Mutating a minibinder against a DUF1508 domain-containing protein

The target is a DUF1508 domain-containing protein from a Gammaproteobacteria bacterium.

Target sequence: MAVFEMKKDDKGFRFVLKTDSGQVLANSEIYTNKSSAQNGIDSIKKNAVDPEQYEVAQRQDGKYFFSLKAKNHQPVAHSLQYRNEVAVNKGMALMQKVASEAEVIDRS

Starting binder sequence: QQQQQQEEDEDFSEDRRAKRLFWRVYTRYGGKYSPARLHALMRGRLERKYGDDADEYMILWDLFLEERAAQ

This is the structural model for those sequences.
Amino acid sequence: MAVFEMKKDDKGFRFVLKTDSGQVLANSEIYTNKSSAQNGIDSIKKNAVDPEQYEVAQRQDGKYFFSLKAKNHQPVAHSLQYRNEVAVNKGMALMQKVASEAEVIDRS
Amino acid sequence: QQQQQQEEDEDFSEDRRAKRLFWRVYTRYGGKYSPARLHALMRGRLERKYGDDADEYMILWDLFLEERAAQ
Repeated sequence: MAVFEMKKDDKGFRFVLKTDSGQVLANSEIYTNKSSAQNGIDSIKKNAVDPEQYEVAQRQDGKYFFSLKAKNHQPVAHSLQYRNEVAVNKGMALMQKVASEAEVIDRS
Repeated sequence: QQQQQQEEDEDFSEDRRAKRLFWRVYTRYGGKYSPARLHALMRGRLERKYGDDADEYMILWDLFLEERAAQ
């Protein structure tokens, strides 16, 4: 089970997808208003079940992360970093399992 | 091919150590501890073993538990 946790700071609205253990599975883009951030959450819920909407990339330090994109190719979420390809694929599998049913906790 | 096998062996070795820890904690405490207590125990062990990488391993622990719940 996971939750979206929304916050607001000086830069705008953002949310994180947190796992049951409290770990951040994915980070959002920064949005200018709350309705845009909620639309971002809805987009993640719709796209997270589709493996084709994920992209895996490698950082300069050799670690990996994944991104989730909407059908229009707009990025909607980025993962934390993983030490190897097997690990990032497991993180991606977890997001596919938990994101679409996650509830929203508004702390903005 | 040999480089591919070596990379797979390294990957398997690290996953095996973490997976053994996950199974040990799950089998000993998974039916006894609340989810919050179980996660706290695992975080403490991962922090001791992996230091700054513990957050990454906590994600793998979360997946491990989700896979068990699906069965």

Every structure and every effect on binding described here is a computational prediction, not a measurement.

The first trial makes P35D+Y50E+E56R in the starting binder. Pro35 grazes target Asp20, Tyr50 has no stable contact, and Glu56 lies against target Tyr82 and Arg83, hydrogen-bonding to the arginine's backbone. The combination is predicted to weaken binding greatly, and the binder cannot be placed reliably. New like-charge pairs with target Asp20 and Arg83 are a plausible cause.

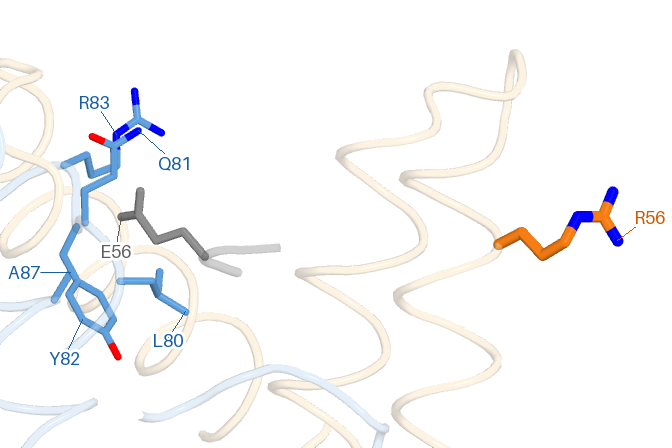
E56R, with the variant laid onto the earlier pose near target Tyr82 and Arg83, showing the old side chain in gray, the new one in orange and target residues in blue. Throughout, dashed lines are the polar contacts of just the one model drawn; some don't hold up in repeat predictions, and the text doesn't count them.

Trial 2 is D62E+L63W. Binder Asp62 hydrogen-bonds to target Thr19 and Ser21, while Leu63 nestles against target Lys90, Ala93, Leu94 and Lys97. Predicted affinity is much lower. Both replacements keep these partners, but binder His39, Arg43 and Glu66 lose contacts, suggesting that the larger side chains disturb the surrounding fit.

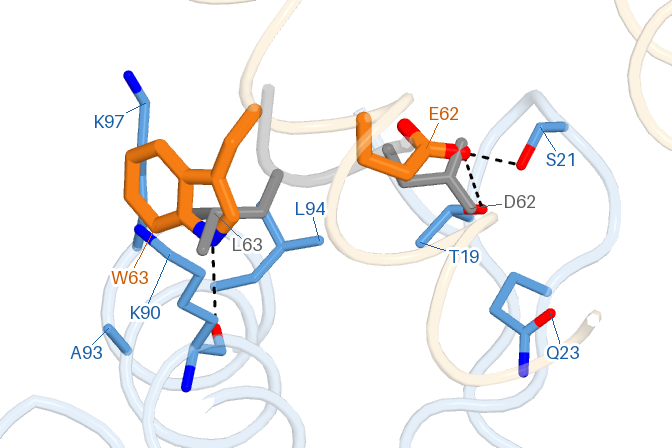
D62E+L63W with target Thr19, Ser21, Lys90 and Leu94.

Y57S+D62Y changes the binder's third helix, where Tyr57 hydrogen-bonds to target Arg83 and Asp62 to target Thr19 and Ser21. By the model, this variant is far less likely to bind. It has no dependable placement, perhaps because serine is too short to reach its partner and tyrosine too bulky to replace aspartate.

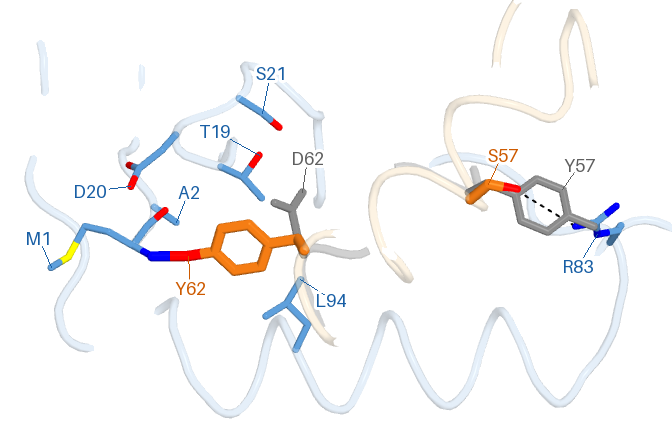
Y57S+D62Y with target Thr19, Ser21 and Arg83.

In E56R+L60R, the binder residues replaced are Glu56, beside target Tyr82 and Arg83, and Leu60, against target Lys90. The modelled interface deteriorates sharply, leaving the pose uncertain. Two added positive charges probably suit this already basic surface poorly.

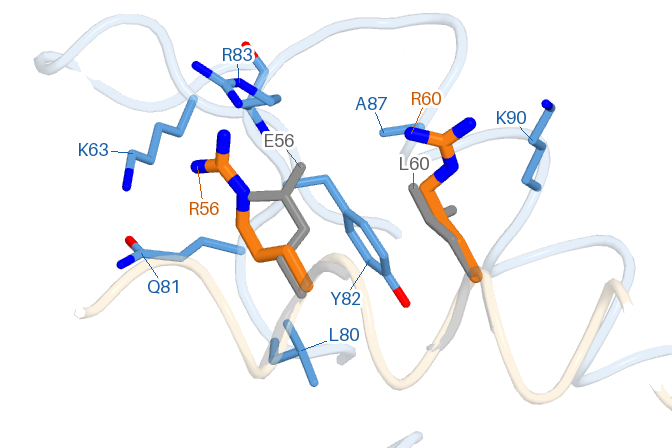
E56R+L60R, with the variant laid onto the earlier pose near target Arg83 and Lys90.

Trial 5, H39S+L63W, replaces binder His39, which hydrogen-bonds to target Asp20, and Leu63, which rests on the target helix around Leu94. The pair is expected to reduce affinity substantially. No reliable complex emerges. As in trial 2, tryptophan may be too large here, though its effect is not isolated.

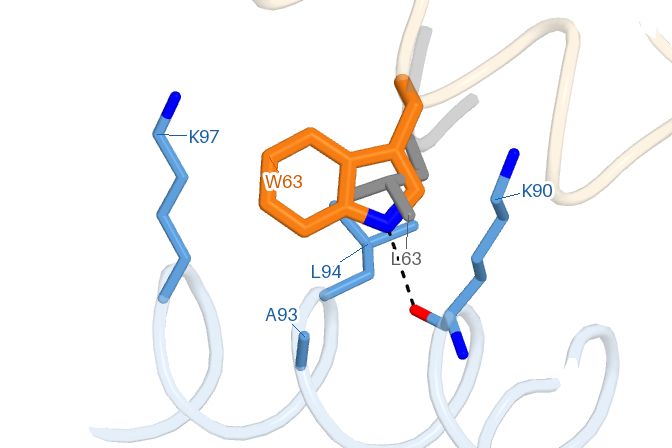
L63W with target Lys90, Ala93, Leu94 and Lys97.

R43E+D62E alters binder Arg43, which hydrogen-bonds to target Gln23 and the Ser21 backbone, and binder Asp62, the partner of target Thr19 and Ser21. Predicted affinity falls steeply, and the new contacts cannot be trusted. A likely problem is added negative charge near a target loop that already carries Asp20.

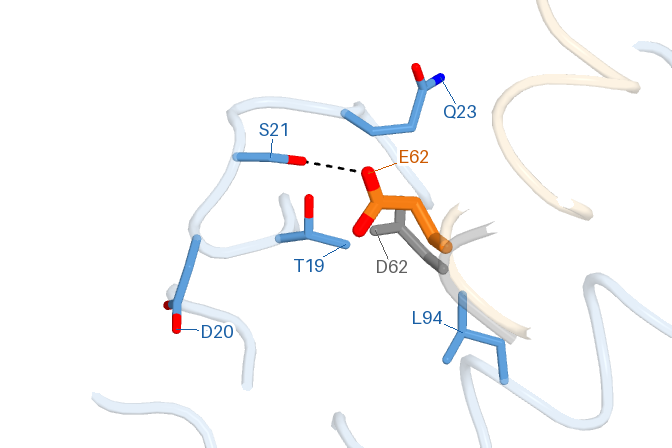
D62E with target Thr19, Asp20 and Ser21.

Trial 7 is E14N+M58A. Glu14, in the binder's first helix, brushes target Arg83, and Met58 leans on target Gln23. The mutations are predicted to weaken binding. Both contacts persist, but binder Arg43 loses its hydrogen bond to the target Ser21 backbone, so the smaller alanine may support that loop less well.

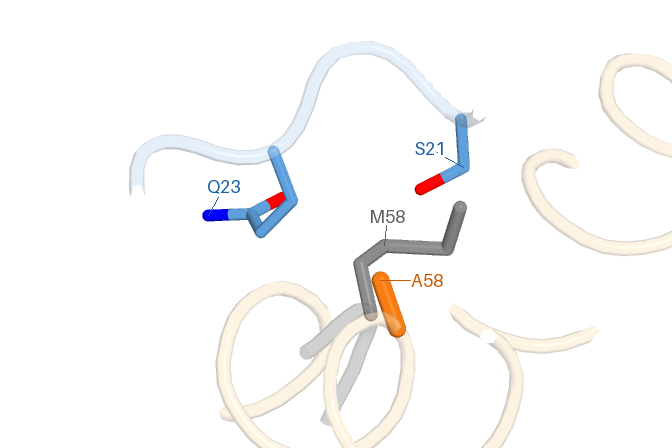
M58A with target Ser21 and Gln23.

D53W+D55Y+E56W exchanges three acids in the binder's third helix for aromatics. Asp53 just reaches target Arg83, Asp55 hydrogen-bonds to target Gln23, and Glu56 to the target Arg83 backbone. The model finds binding much less likely and settles on no clear pose. Large rings probably substitute poorly for these polar contacts.

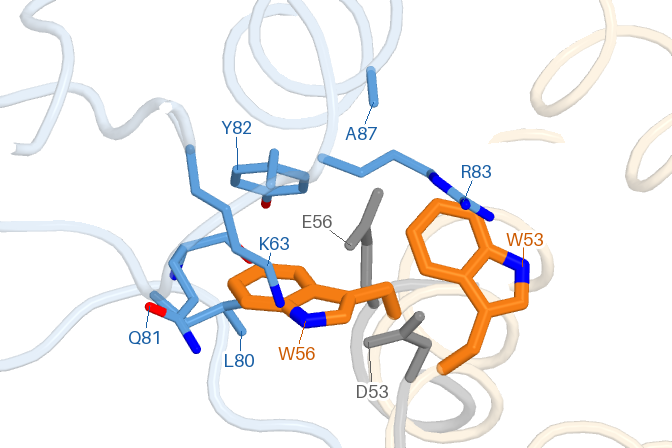
D53W+E56W, with the variant laid onto the earlier pose near target Lys63, Tyr82 and Arg83.

Trial 9, D15Y+E56P, changes binder Asp15, in faint contact with target Val86 and Lys90, and Glu56, next to target Tyr82 and Arg83. The modelled interface deteriorates severely, with no trustworthy placement. Proline removes the acid and, lacking a backbone amide hydrogen, may also distort the third helix.

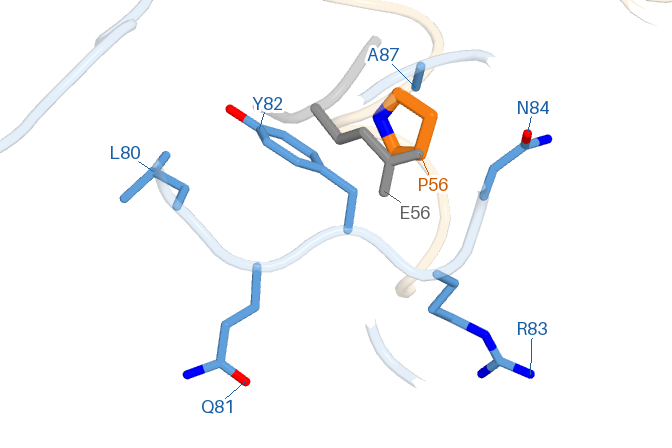
E56P with target Tyr82, Arg83 and Asn84.

Trial 10 is I59F+D62N. Binder Ile59 sits against target Gln23 and Tyr82, and binder Asp62 hydrogen-bonds to target Thr19 and Ser21. Predicted affinity is lower. The binder adopts a different pose, with Phe59 on target Lys7, Arg14, Phe15 and Val16, and Asn62 skimming target Lys7. Extra bulk, lost charge or both may make the original site less attractive.

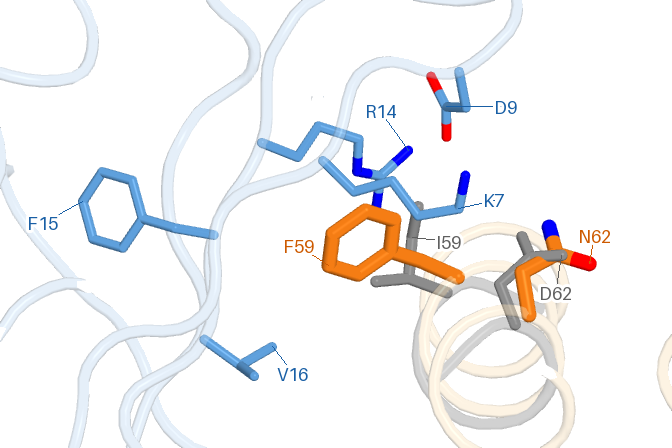
I59F+D62N, with the old binder laid onto the new pose near target Lys7, Arg14, Phe15 and Val16.

In D11Q+I59P, binder Asp11 hydrogen-bonds to target Asn84 and touches Val86, while binder Ile59 contacts target Gln23 and Tyr82. A large reduction in affinity is expected. The pose is unresolved, and a proline within the main contact helix is the more obvious suspect.

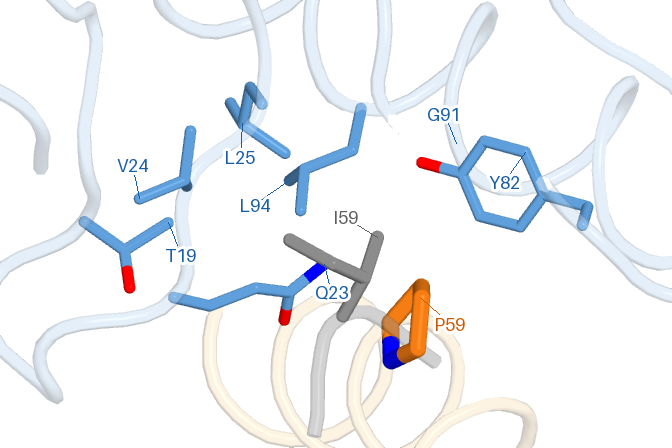
I59P with target Gln23, Leu25 and Tyr82.

Trial 12, E14N+D62L, replaces binder Glu14, at the edge of target Arg83, and binder Asp62, which pairs with target Thr19 and Ser21. Binding is predicted to weaken greatly, and no convincing complex forms. A leucine side chain cannot accept hydrogen bonds from those hydroxyl groups, which probably contributes.

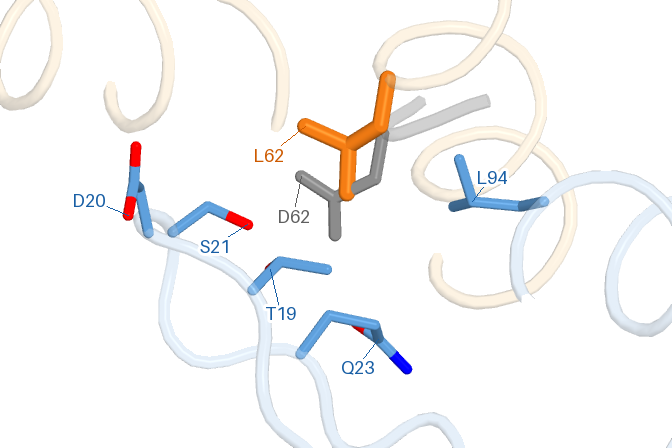
D62L with target Thr19, Ser21 and Leu94.

Trial 13 is E14K+E56L+E66R. Binder Glu14 grazes target Arg83, Glu56 hydrogen-bonds to that arginine's backbone, and Glu66 bonds to the target Met1 backbone while lying on target Leu94 and Val98. The modelled interface deteriorates. Lys14 has no stable partner, Leu56 touches target Ala87, and Arg66 reaches the target Lys97 backbone. Binder Tyr57 also loses its hydrogen bond to target Arg83, suggesting a looser hold on that residue once the nearby acids are gone.

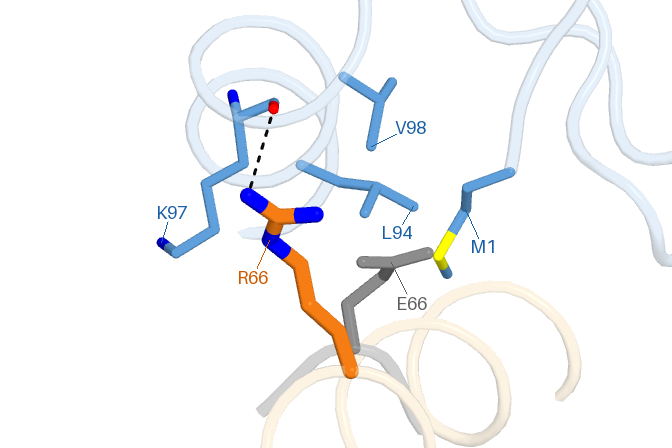
E66R with target Met1, Leu94, Lys97 and Val98.

L21M+H39N is made, like every trial so far, on the starting binder. Its Leu21 makes no lasting target contact, while His39 hydrogen-bonds to target Asp20 and touches target Ser21. The pair is predicted to strengthen binding and becomes the running best. Met21 stays off the target, Asn39 keeps only the Ser21 contact, and binder Glu66 loses its bond to target Met1. These contacts do not explain the gain.

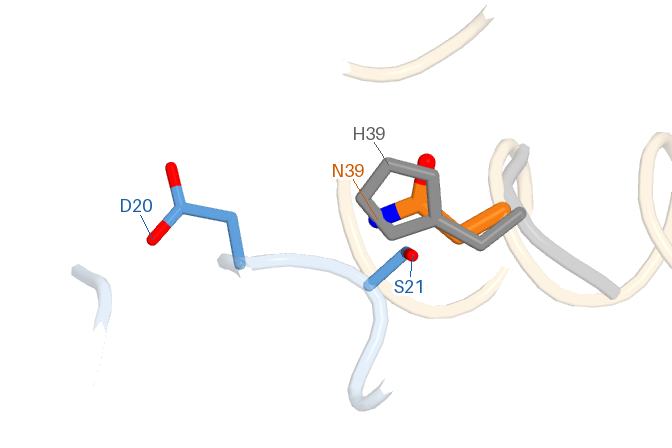
H39N with target Asp20 and Ser21.

Trial 15 adds E7Q+E14D+D53Y to that design. Binder Glu7 has no regular partner, Glu14 brushes target Arg83, and Asp53 now forms a salt bridge with target Lys63. By the model, the variant is far less likely to bind. Contacts at positions 7 and 14 are unchanged, while Tyr53 lies against target Arg83, so the lost salt bridge is a possible cause.

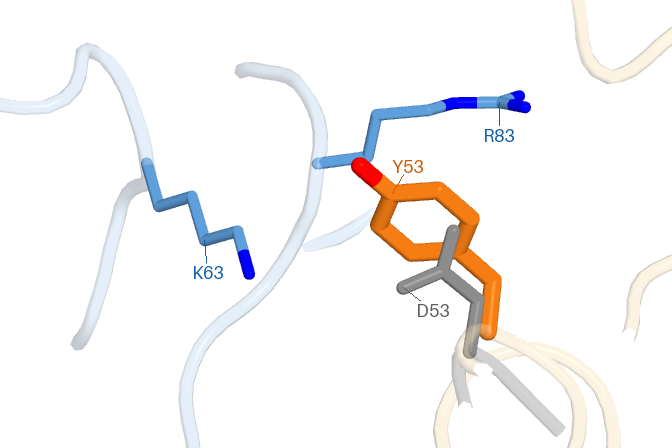
D53Y with target Lys63 and Arg83.

In P35R+L60M+E66V, binder Pro35 has no stable target contact, Leu60 rests on target Lys90, and Glu66 on target Leu94 and Val98. The modelled interface improves, and all three mutations are carried forward. Arg35 forms a salt bridge with target Asp20, Met60 spans target Ala87 and Lys90, and Val66 meets target Leu94 and Lys97. Binder Asn39 and Asp55 gain hydrogen bonds to target Asp20 and Gln23, respectively. Charge pairing and nonpolar contact may both help, apparently outweighing the loss of the binder Asp53 salt bridge and the approach of binder Asp62 to the like-charged target Asp20.

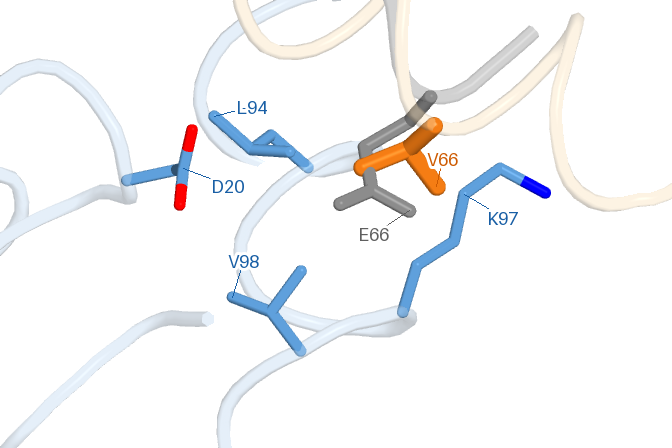
E66V with target Leu94, Lys97 and Val98.

Trial 17, R35E+I59V, changes binder Arg35, paired with target Asp20, and binder Ile59, against target Gln23. It is expected to reduce affinity. Val59 also touches target Leu25 and Tyr82, but Glu35 puts a negative charge beside target Asp20, and binder Asn39 and Asp55 lose their hydrogen bonds. Repulsion seems the likelier cause, consistent with the acid tried here in trial 1.

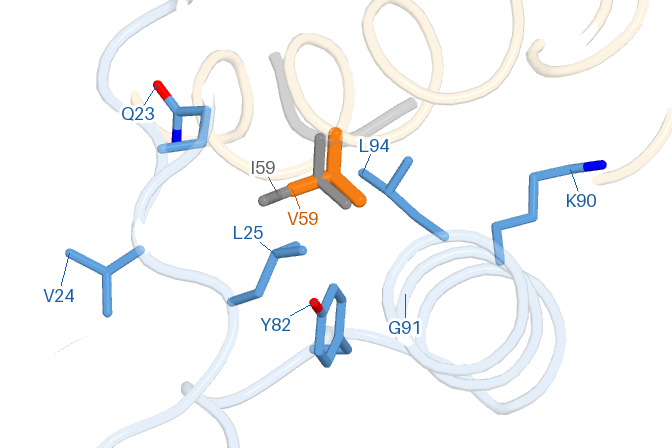
I59V with target Gln23, Leu25 and Tyr82.

R35K+E56R alters two salt bridges of the running best, from binder Arg35 to target Asp20 and from binder Glu56 to target Arg83. Predicted affinity is much lower. Lys35 keeps its salt bridge, whereas Arg56 rests on target Ala87, close to the positive charge of target Arg83. Binder Asn39 and Asp55 again lose hydrogen bonds. Every variant that replaces Glu56 fares worse, which suggests that the acid matters, although it is never changed alone.

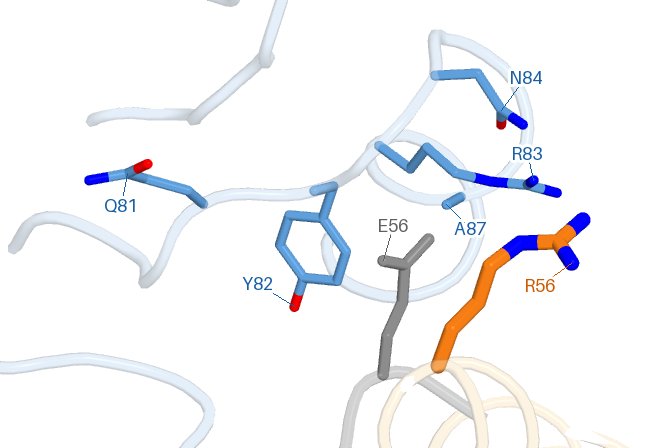
E56R with target Tyr82, Arg83 and Ala87.

Trial 19 is D11A+S13R, in the binder's first helix. Asp11 now touches only target Asn84, and Ser13 has no lasting target contact. The mutations are expected to enhance affinity and join the running best. Ala11 fits against target Asn84 and Val86, Arg13 finds no stable partner, and binder Glu14 gains a salt bridge with target Arg83. The small alanine may let the helix settle closer, even though binder Glu8 now approaches the like-charged target Glu85.

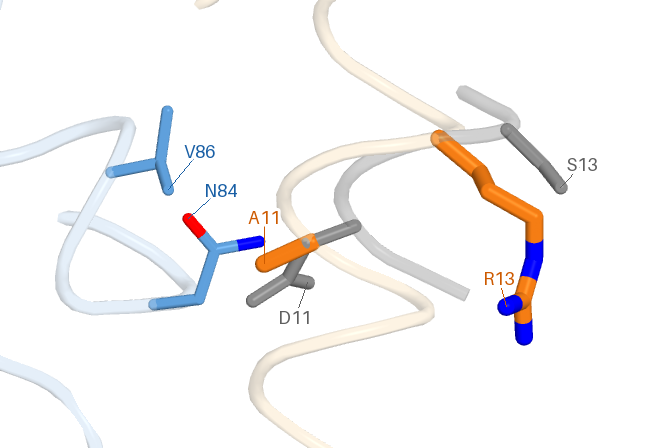
D11A+S13R with target Asn84 and Val86.

The best design overall is that of trial 19, carrying D11A+S13R+L21M+P35R+H39N+L60M+E66V. By the model, it is far more likely to bind than the starting binder, and its interface is predicted with confidence.

Final binder sequence: QQQQQQEEDEAFREDRRAKRMFWRVYTRYGGKYSRARLNALMRGRLERKYGDDADEYMIMWDLFLVERAAQ

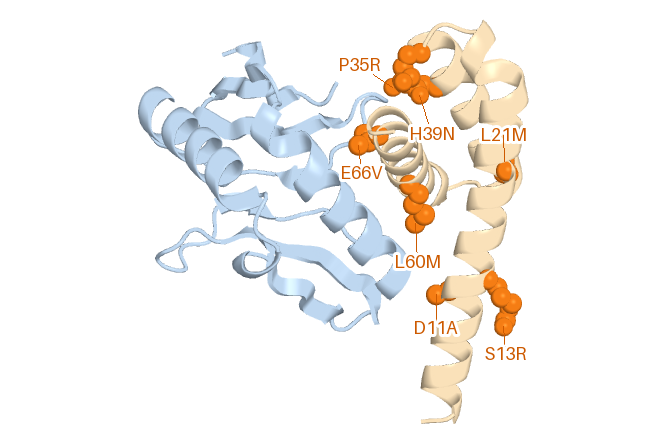
The whole final complex, with the target in pale blue, the binder in pale orange and the side chains that differ from the start as orange spheres.

The predictions favor a binder whose third helix carries the interface. On that helix, Glu56 and Tyr57 hold target Arg83, and the short acid Asp62 hydrogen-bonds to target Thr19 and Ser21. Nonpolar side chains of moderate size suit the positions around them, with binder Met58 and Ile59 against target Gln23, and binder Met60, Leu63 and Val66 along the target helix from Ala87 to Lys97.

On the flanks, the predictions favor a positive charge at binder position 35 and a hydrogen-bond donor at 39, both facing target Asp20, a small residue at 11 against target Asn84 and Val86, and acids at 14 and 15 for target Arg83 and Lys90. They disfavor arginine at 56, an acid at 35, tryptophan at 63, proline in the third helix and every replacement tried for Asp62. Since the mutations always come in groups, each preference for a single position remains an inference.